Designing a minibinder against a Vibrionaceae orphan protein

A methionine lies along a helical surface of the target, an orphan protein from Vibrionaceae, in the company of several leucines, a tyrosine and scattered charged residues. A 70-residue minibinder is modelled against this surface. All structures and outcomes here are computed rather than measured, with the effect of each swap inferred from how a structure prediction rates the interface.

Target sequence: MNQEKNQLKVIKTRDFLKEIIRSPKTFQEDSALVKQLKSQGGLAKFECSERNIEPCSLNTFKTNADEVIRGGFDEIDALRKNAVNALEFEIKGKKSRKGSLNTQAGQKNRIAEQKKEIAALQRENMLLTALLREARSKMKTLASHKGTEEARWEAYLDANHQIQNVSDLYFDGEI

Starting binder: SRRRRMRRIRRYVLRAIDRILKLLADGTDDPAELKKALASPGDDDPVETTIAERLAEDFPEFFEERKRLQ

Backbone model:
């Protein structure tokens, strides 16, 4: 089992993606790099022995990323997308001196994906805000409760139940 | 994934709210004690830390000292 190497691959891949984002001109001549980074599977199979990066399956990469990276695979996937955007921007800079409608279409696709992501985040923020507003209401009720300890405990149990119900309703959190 | 991160955030928020509700049910209204309920036991997750800061900011009537208004 090369568990240590799989964890090292994740860390070095994150570092490599950060390097691309900071200095995309260094990598603008590597056209295969952009193609390989465009998918999560391509990222997992990316290989660079000079940087201690060995290929692995996507499931293995996700598992190890969630274990060793504070933001998990989601952090690395965001870095992957940013690196691709940075590389495509540099390549577009070369092509825009020639003019290209395909570059415009790529920009529109990225904008559309960003708008979808913003809408999803806004919906999640709204759902969390509704949960917190309900929690604040229950906290105020308990803070002002003047009953016996038994009555206050029963009010806590009821509040906890209602908070869980609100969470289940608003987060529906499913598929 | 975004779904996994959201489940983690939801779990933390529900646990923090539960801890605060228990303290309030026991009659504890000290902001310092309530702030301890926002802490994640044994883990300095930056996402949870950010959430804890936002909760304290959004619920000032529970987490800020109330002196000076008397």
């Amino acid at each position: 089992m090369n568990q240590e190497k799989n964890q090292l691959k994740v860390i070095k891949t994150r570092d490599f993606l950060k390097e691309i984002i900071r200095s995309p001109k260094t990598f603008q001549e590597d056209s295969a790099l952009v193609k390989q980074l465009k998918s999560q599977g391509g990222l997992a199979k990316f290989e660079c022995s000079e940087r201690n990066i060995e290929p692995c399956s996507l499931n293995t990469f996700k598992t190890n990323a969630d274990e060793v990276i504070r933001g998990g695979f989601d952090e690395i996937d965001a870095l992957r997308k940013n690196a691709v955007n940075a590389l495509e921007f540099e390549i577009k800079g070369k092509k825009s001196r020639k003019g290209s409608l395909n570059t415009q279409a790529g920009q529109k696709n990225r904008i559309a994906e960003q708008k979808k992501e913003i809408a999803a985040l806004q919906r999640e923020n709204m759902l969390l805000t509704a949960l917190l507003r309900e929690a604040r209401s229950k906290m105020k009720t308990l803070a002002s409760h003047k009953g016996t300890e038994e009555a206050r405990w029963e009010a806590y149990l009821d509040a906890n139940h209602q908070i869980q119900n609100v969470s289940d309703l608003y987060f529906d959190g499913e598929i | 994934s975004r779904r996994r991160r959201m489940r983690r955030i939801r779990r933390y928020v529900l646990r923090a709210i539960d801890r605060i509700l228990k303290l309030l049910a026991d009659g504890t209204d000290d902001p310092a004690e309530l702030k301890k309920a926002l802490a994640s036991p044994g883990d300095d997750d930056p996402v949870e830390t950010t959430i804890a800061e936002r909760l304290a900011e959004d619920f000032p009537e529970f987490f800020e000292e109330r002196k000076r208004l008397q």

The binder begins with two helices against the target. In helix 1, Ile20, Leu21 and Leu24 gather around that methionine, target Met139, while Arg2 and Arg10 form salt bridges with target Glu124 and Asp168. Helix 3 lies across target Leu132, Arg136, Met139 and Lys140. All swaps below are in the binder.

1. What does D58F do in helix 3? Result: the mutant is predicted to bind better, and the swap is kept. Binder Asp58 meets target Arg136 only through a backbone hydrogen bond. Phe58 retains that bond and lays its ring against target Leu132 and Arg136. Covering a leucine and the hydrocarbon stem of an arginine plausibly helps, at least in this version of the binder.

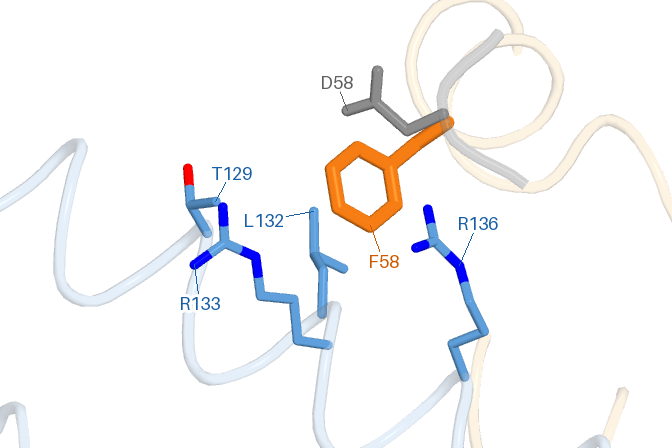
D58F beside target Thr129, Leu132, Arg133 and Arg136, with the old side chain gray, the new one orange and the target's residues blue. These views use one predicted model apiece and draw its polar contacts as dashes; the text follows the consensus of the predictions, so the two can differ.

2. How does L24I, late in helix 1, compare with the best design so far? Result: a predicted loss, so Leu24 stays. The leucine touches target Met139 and Ala143. Isoleucine, which branches closer to the backbone, touches both, reaches target Leu142 and makes a backbone hydrogen bond to target Arg152. These added contacts do not explain the loss.

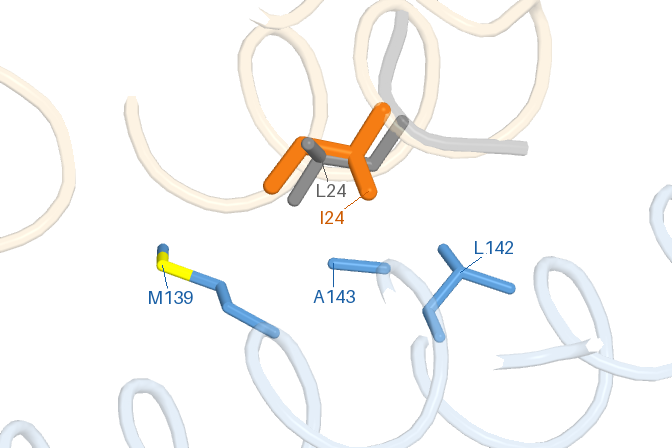
L24I with target Met139, Leu142 and Ala143.

3. What about the opposite exchange one turn earlier, I20L? Result: predicted affinity increases, and Leu20 is carried forward. Either side chain rests on target Met139, but the neighbours adjust. Binder Ile17 trades target Met139 for Ile163, binder Leu21 reaches target Ala159, and binder Ile9 meets target Leu128. The gain may come from helix 1 settling more comfortably along its length.

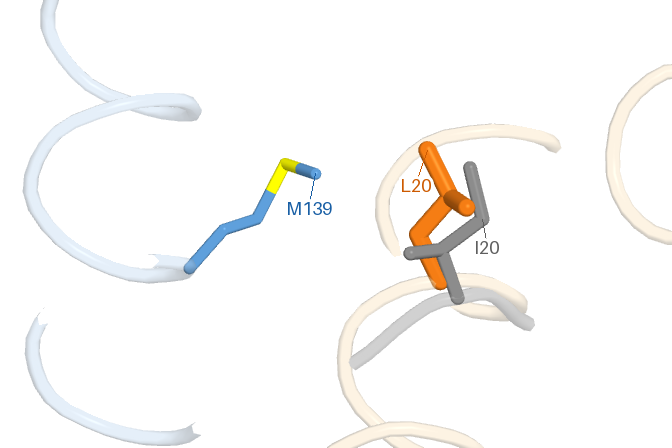
I20L with target Met139.

4. Does it matter if R66Q removes a positive charge from helix 3? Result: the mutant is predicted to bind worse and is set aside. Neither Arg66 nor Gln66 keeps steady contact with the target. Elsewhere, binder Glu61 stops packing against target Lys140, and binder Ile17 returns to target Met139. The effect may be indirect, but the contacts offer no clear cause.

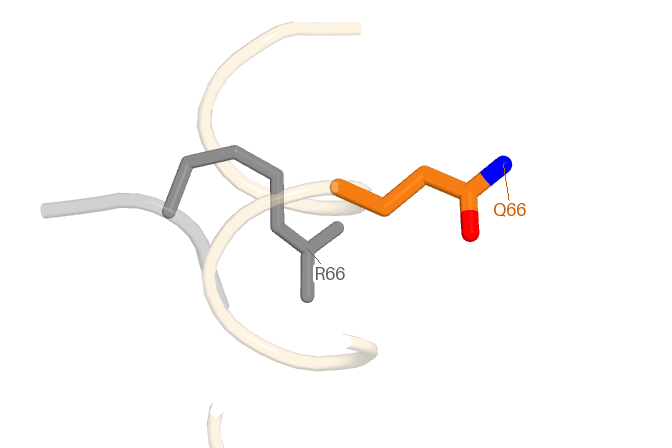
R66Q, with the old binder overlaid on the new pose and no target residue near enough to draw.

5. What happens when M6N + K22Y + F58E alters both contact helices at once? Result: a large predicted loss, and none of the swaps is kept. Binder Met6 lies against target Glu124, Leu128 and Phe171, whereas the shorter, polar Asn6 only hydrogen bonds to Glu124. Binder Tyr22 keeps the lysine's contact with target Tyr156 and adds Trp153. Binder Glu58 retains the backbone bond to target Arg136 but gives up all the ring's packing. Reduced nonpolar coverage is a reasonable explanation, though no single swap can be blamed.

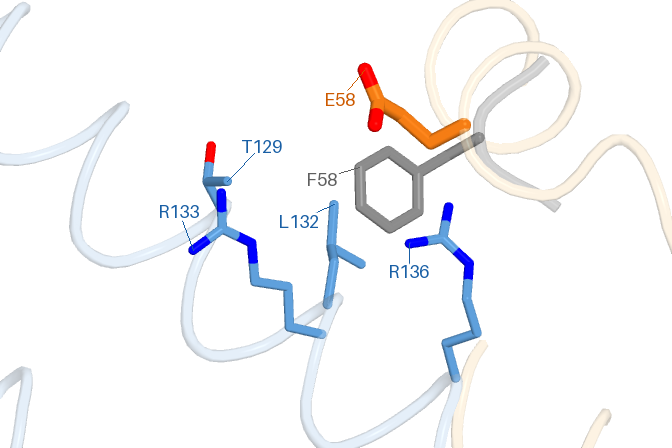
F58E with target Thr129, Leu132, Arg133 and Arg136.

6. How does E48M, a change from acidic to nonpolar in helix 3, fare? Result: predicted affinity decreases, so Glu48 remains. Neither residue has a lasting partner on the target, so the methionine adds no packing of its own there. Binder Ile9 loses target Leu128 and binder Phe58 loses target Thr129, while binder Ile17 gains target Met139. Whether these distant shifts cause the loss is unclear.

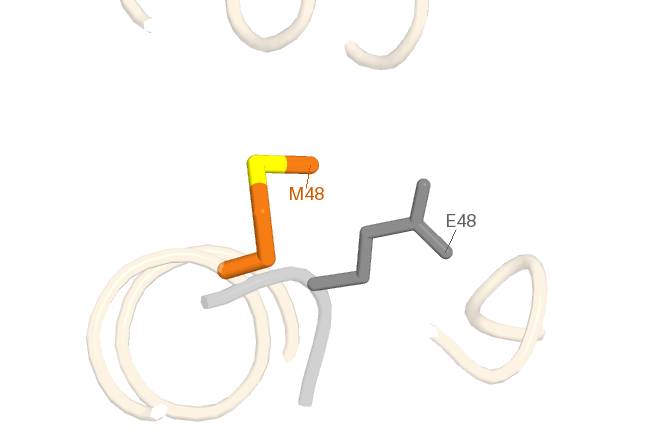
E48M, with the old binder superimposed on the new pose and no target residue within drawing range.

7. What comes of S40R + D43G, both in a binder loop? Result: a predicted gain, and both swaps join the best design so far. Neither position engages the target steadily, before or after. In helix 3, however, Phe62 now touches target Ala143 and Arg66 hydrogen bonds to that alanine's backbone, while Phe58 loses target Thr129, Leu132 and its backbone bond to Arg136. A more flexible, less acidic loop might let the helix sit differently, but the two swaps cannot be judged separately.

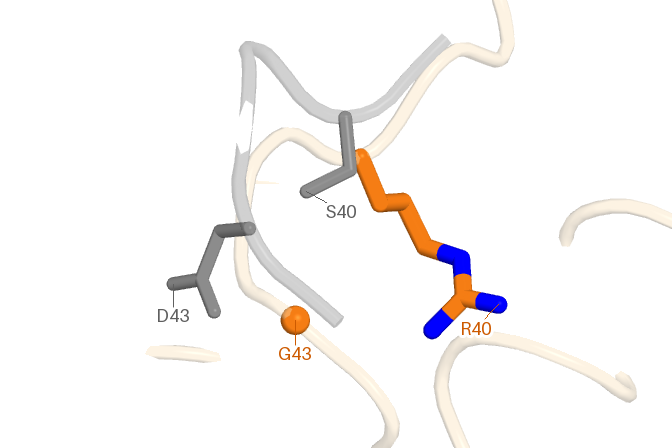
S40R + D43G, with no target residue close enough to appear.

8. Where does L24I + D26T + F62A lead? Result: this mutant is predicted to bind better, and all three swaps are adopted. Binder Ile24 again adds target Leu142 and a backbone bond to Arg152. Nearby in helix 1, Thr26 grazes target Trp153, where Asp26 has no steady contact. In helix 3, the small Ala62 still meets target Met139 and Lys140 but no longer reaches Ala143. Since L24I alone gives a predicted loss in mutant 2, its companions or the intervening swaps appear to matter.

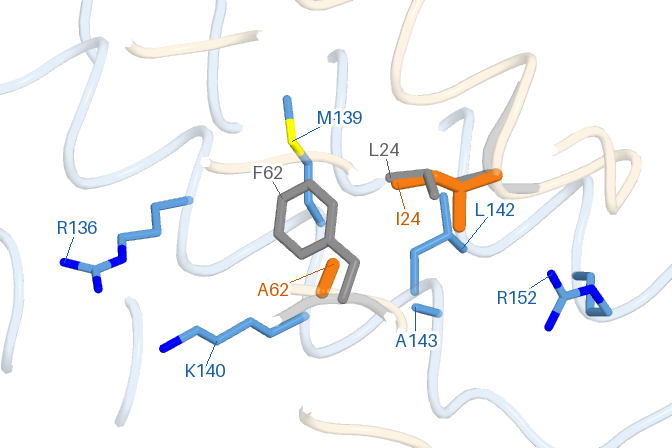
L24I + F62A among target Arg136, Met139, Lys140, Leu142, Ala143 and Arg152.

9. What if A62F puts the ring back? Result: predicted affinity is about the same, and Ala62 stays. Phenylalanine adds target Arg136 to the alanine's contacts with Met139 and Lys140, while binder Phe58 shifts from target Leu132 to Met139. The extra bulk seems to rearrange the packing without improving it, which suggests that F62A is not the main source of the preceding gain.

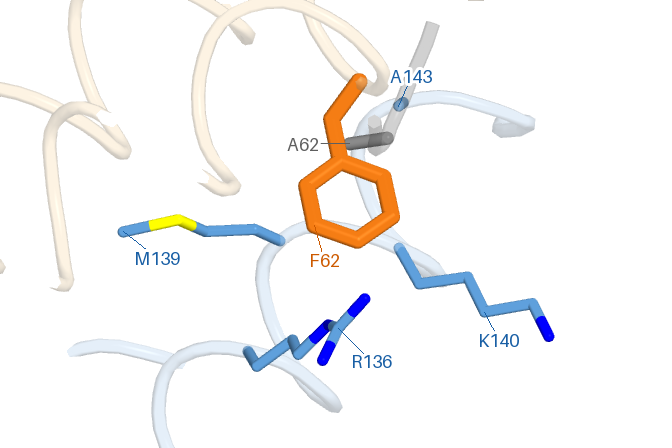
A62F with target Arg136, Met139, Lys140 and Ala143.

10. And if F58D restores the starting aspartate? Result: there is little change in predicted binding, so Phe58 is retained. Asp58 still lies against target Arg136 but misses Leu132, and binder Glu61 loses its salt bridge to Arg136. New contacts may compensate, as binder Glu65 reaches target Ala143 and binder Arg66 bonds to the backbone of target His145. The ring's advantage in mutant 1 apparently depends on the rest of the sequence.

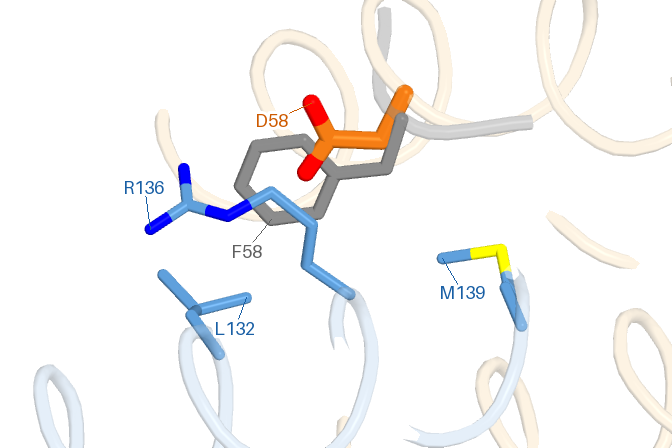
F58D with target Leu132, Arg136 and Met139.

11. How does helix 1 take I24D? Result: predicted affinity decreases sharply, and the swap is dropped. Binder Ile24 nestles among target Met139, Leu142 and Ala143. With aspartate, the binder cannot be placed reliably, so there are no new contacts to read. The likely difficulty is that a carboxylate would have to shed its water to sit among nonpolar side chains.

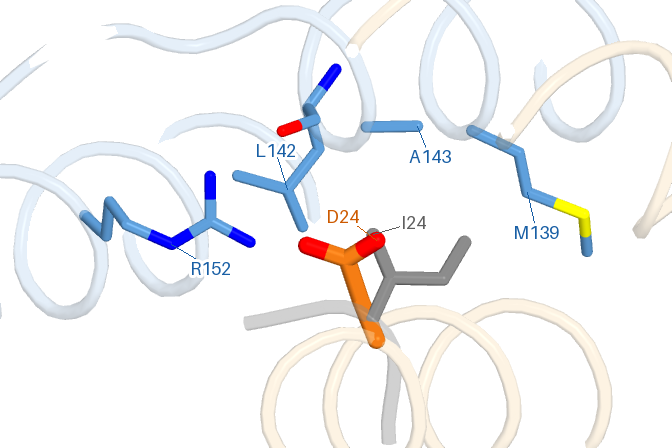
I24D overlaid on the earlier design's pose, with target Met139, Leu142, Ala143 and Arg152.

12. What is the effect of L55P + L69A in helix 3? Result: the mutant is predicted to bind far worse, and both leucines stay. Binder Leu55 rests on target Leu132, while Leu69 only brushes target Ser144. The mutant's position on the target is uncertain. Proline lacks the backbone hydrogen used in helical bonding, making it the likelier cause, although it is not tested alone.

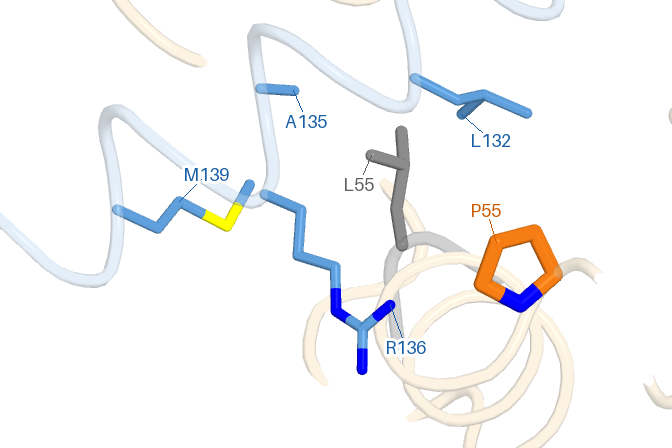
L55P placed on the earlier design's pose, with target Leu132, Ala135, Arg136 and Met139.

13. Does shortening a side chain midway along helix 1, with L14V, make a difference? Result: no clear predicted gain or loss, and Leu14 remains. Leucine contacts target Leu131 and Ser167, whereas valine only skims target Gln164 and Ser167. This position seems to tolerate looser packing, perhaps because the rest of the helix holds it in place.

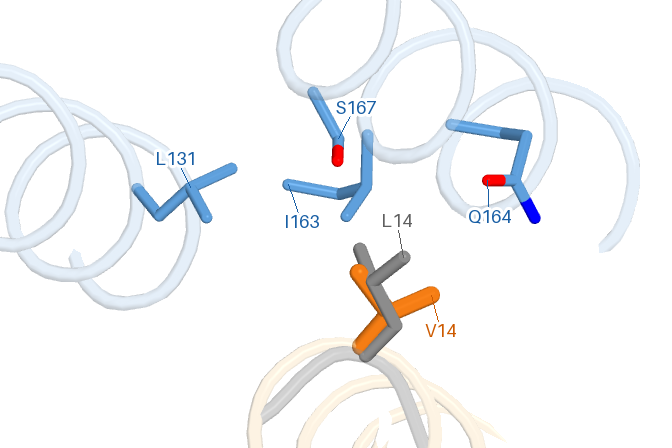
L14V with target Leu131, Ile163, Gln164 and Ser167.

14. How does D18R + L55I + F58Y turn out? Result: predicted affinity decreases greatly, and the best design so far is unchanged. In helix 1, Asp18 hydrogen bonds to target Tyr156 and lies against it and Asn160. The longer Arg18 keeps Asn160 but leaves the tyrosine and bonds to target Gln164. Binder Ile55 and Tyr58 keep their predecessors' partners, although binder Glu61 and Ala62 stop packing against target Lys140. Losing the tyrosine bond may contribute, but so may the altered shapes in helix 3.

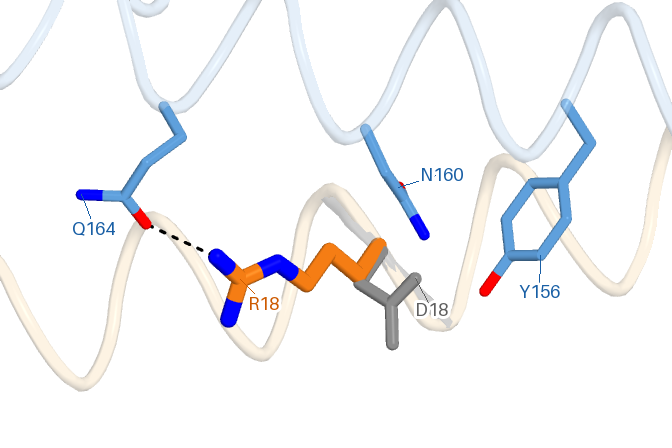
D18R with target Tyr156, Asn160 and Gln164.

15. What follows when R10Y + E61A + R66W replaces three charged residues? Result: a steep predicted loss, so the mutant is discarded. Before the swaps, binder Arg10 pairs with target Asp168, hydrogen bonds to Ser167 and leans on Phe171. Binder Glu61 forms salt bridges with target Arg136 and Lys140, and binder Arg66 touches target Ala143 and Ser144. The mutant yields no dependable arrangement on the target. Tyrosine and alanine cannot make those salt bridges, which is a plausible cause, though the bulky tryptophan could also play a part.

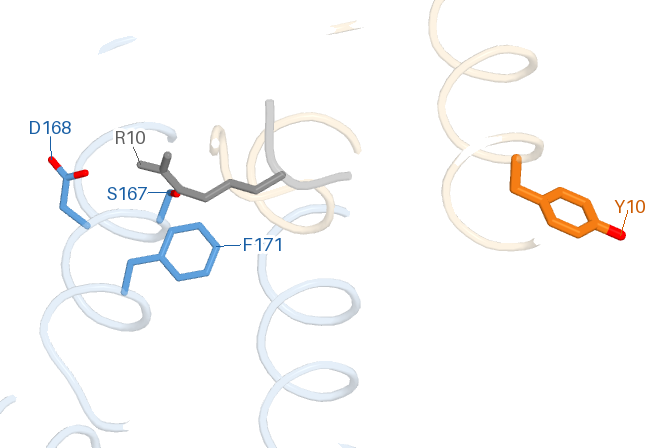
R10Y superimposed on the earlier design's pose, with target Ser167, Asp168 and Phe171.

16. What does the charge reversal R3E do near the start of helix 1? Result: predicted binding holds roughly level, and Arg3 stays. The arginine makes only glancing contact with target Ile175, and the glutamate has no steady partner. At this edge of the interface there seems to be little for either charge to do.

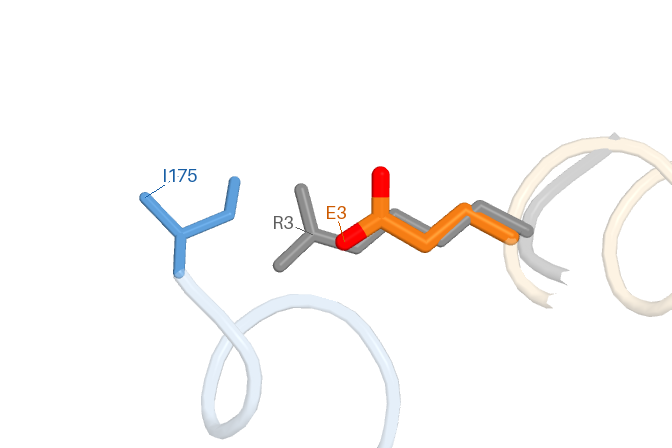
R3E with target Ile175.

The best design overall is mutant 8, which carries I20L + L24I + D26T + S40R + D43G + D58F + F62A. It is predicted to bind far better than the starting binder, and its interface is modelled with confidence.

Final binder: SRRRRMRRIRRYVLRAIDRLLKLIATGTDDPAELKKALARPGGDDPVETTIAERLAEFFPEAFEERKRLQ

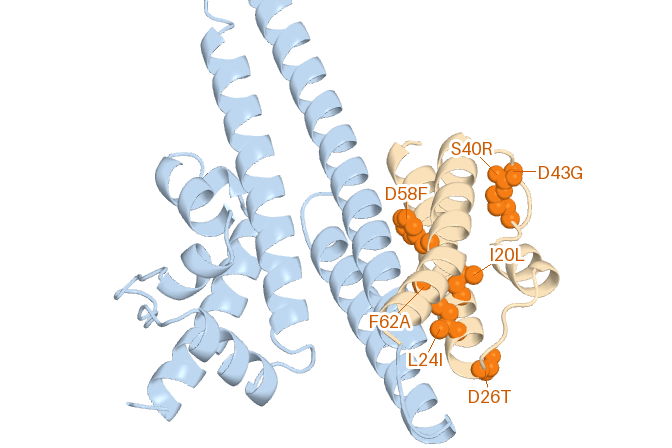
The final complex, with the target pale blue, the binder pale orange and the side chains that differ from the start as orange spheres.

Against this target, the predictions favor a nonpolar face centred on target Met139, Leu142 and Ala143. Binder positions 20, 21 and 24 supply it, with leucine preferred to isoleucine at 20 and either leucine or isoleucine at 24, depending on the surrounding sequence. Binder Met6 and Leu55 extend the nonpolar contact to target Leu128 and Leu132.

Around that face, the favored designs keep matched polar partners: binder Arg10 for target Asp168, binder Asp18 for target Tyr156, and binder Glu61 for target Arg136 and Lys140. These three positions, like 6 and 55, are changed only in combinations, so their individual importance is inferred. In the final design, the predictions allow phenylalanine or aspartate at 58, alanine or phenylalanine at 62, leucine or valine at 14, and either charge at 3.

The predictions argue against aspartate at binder position 24 and, less directly, against proline within helix 3 or the removal of salt bridges. They also favor care away from the contact surface, keeping binder Glu48 and the loop pair Arg40 and Gly43, none of which steadily touches the target.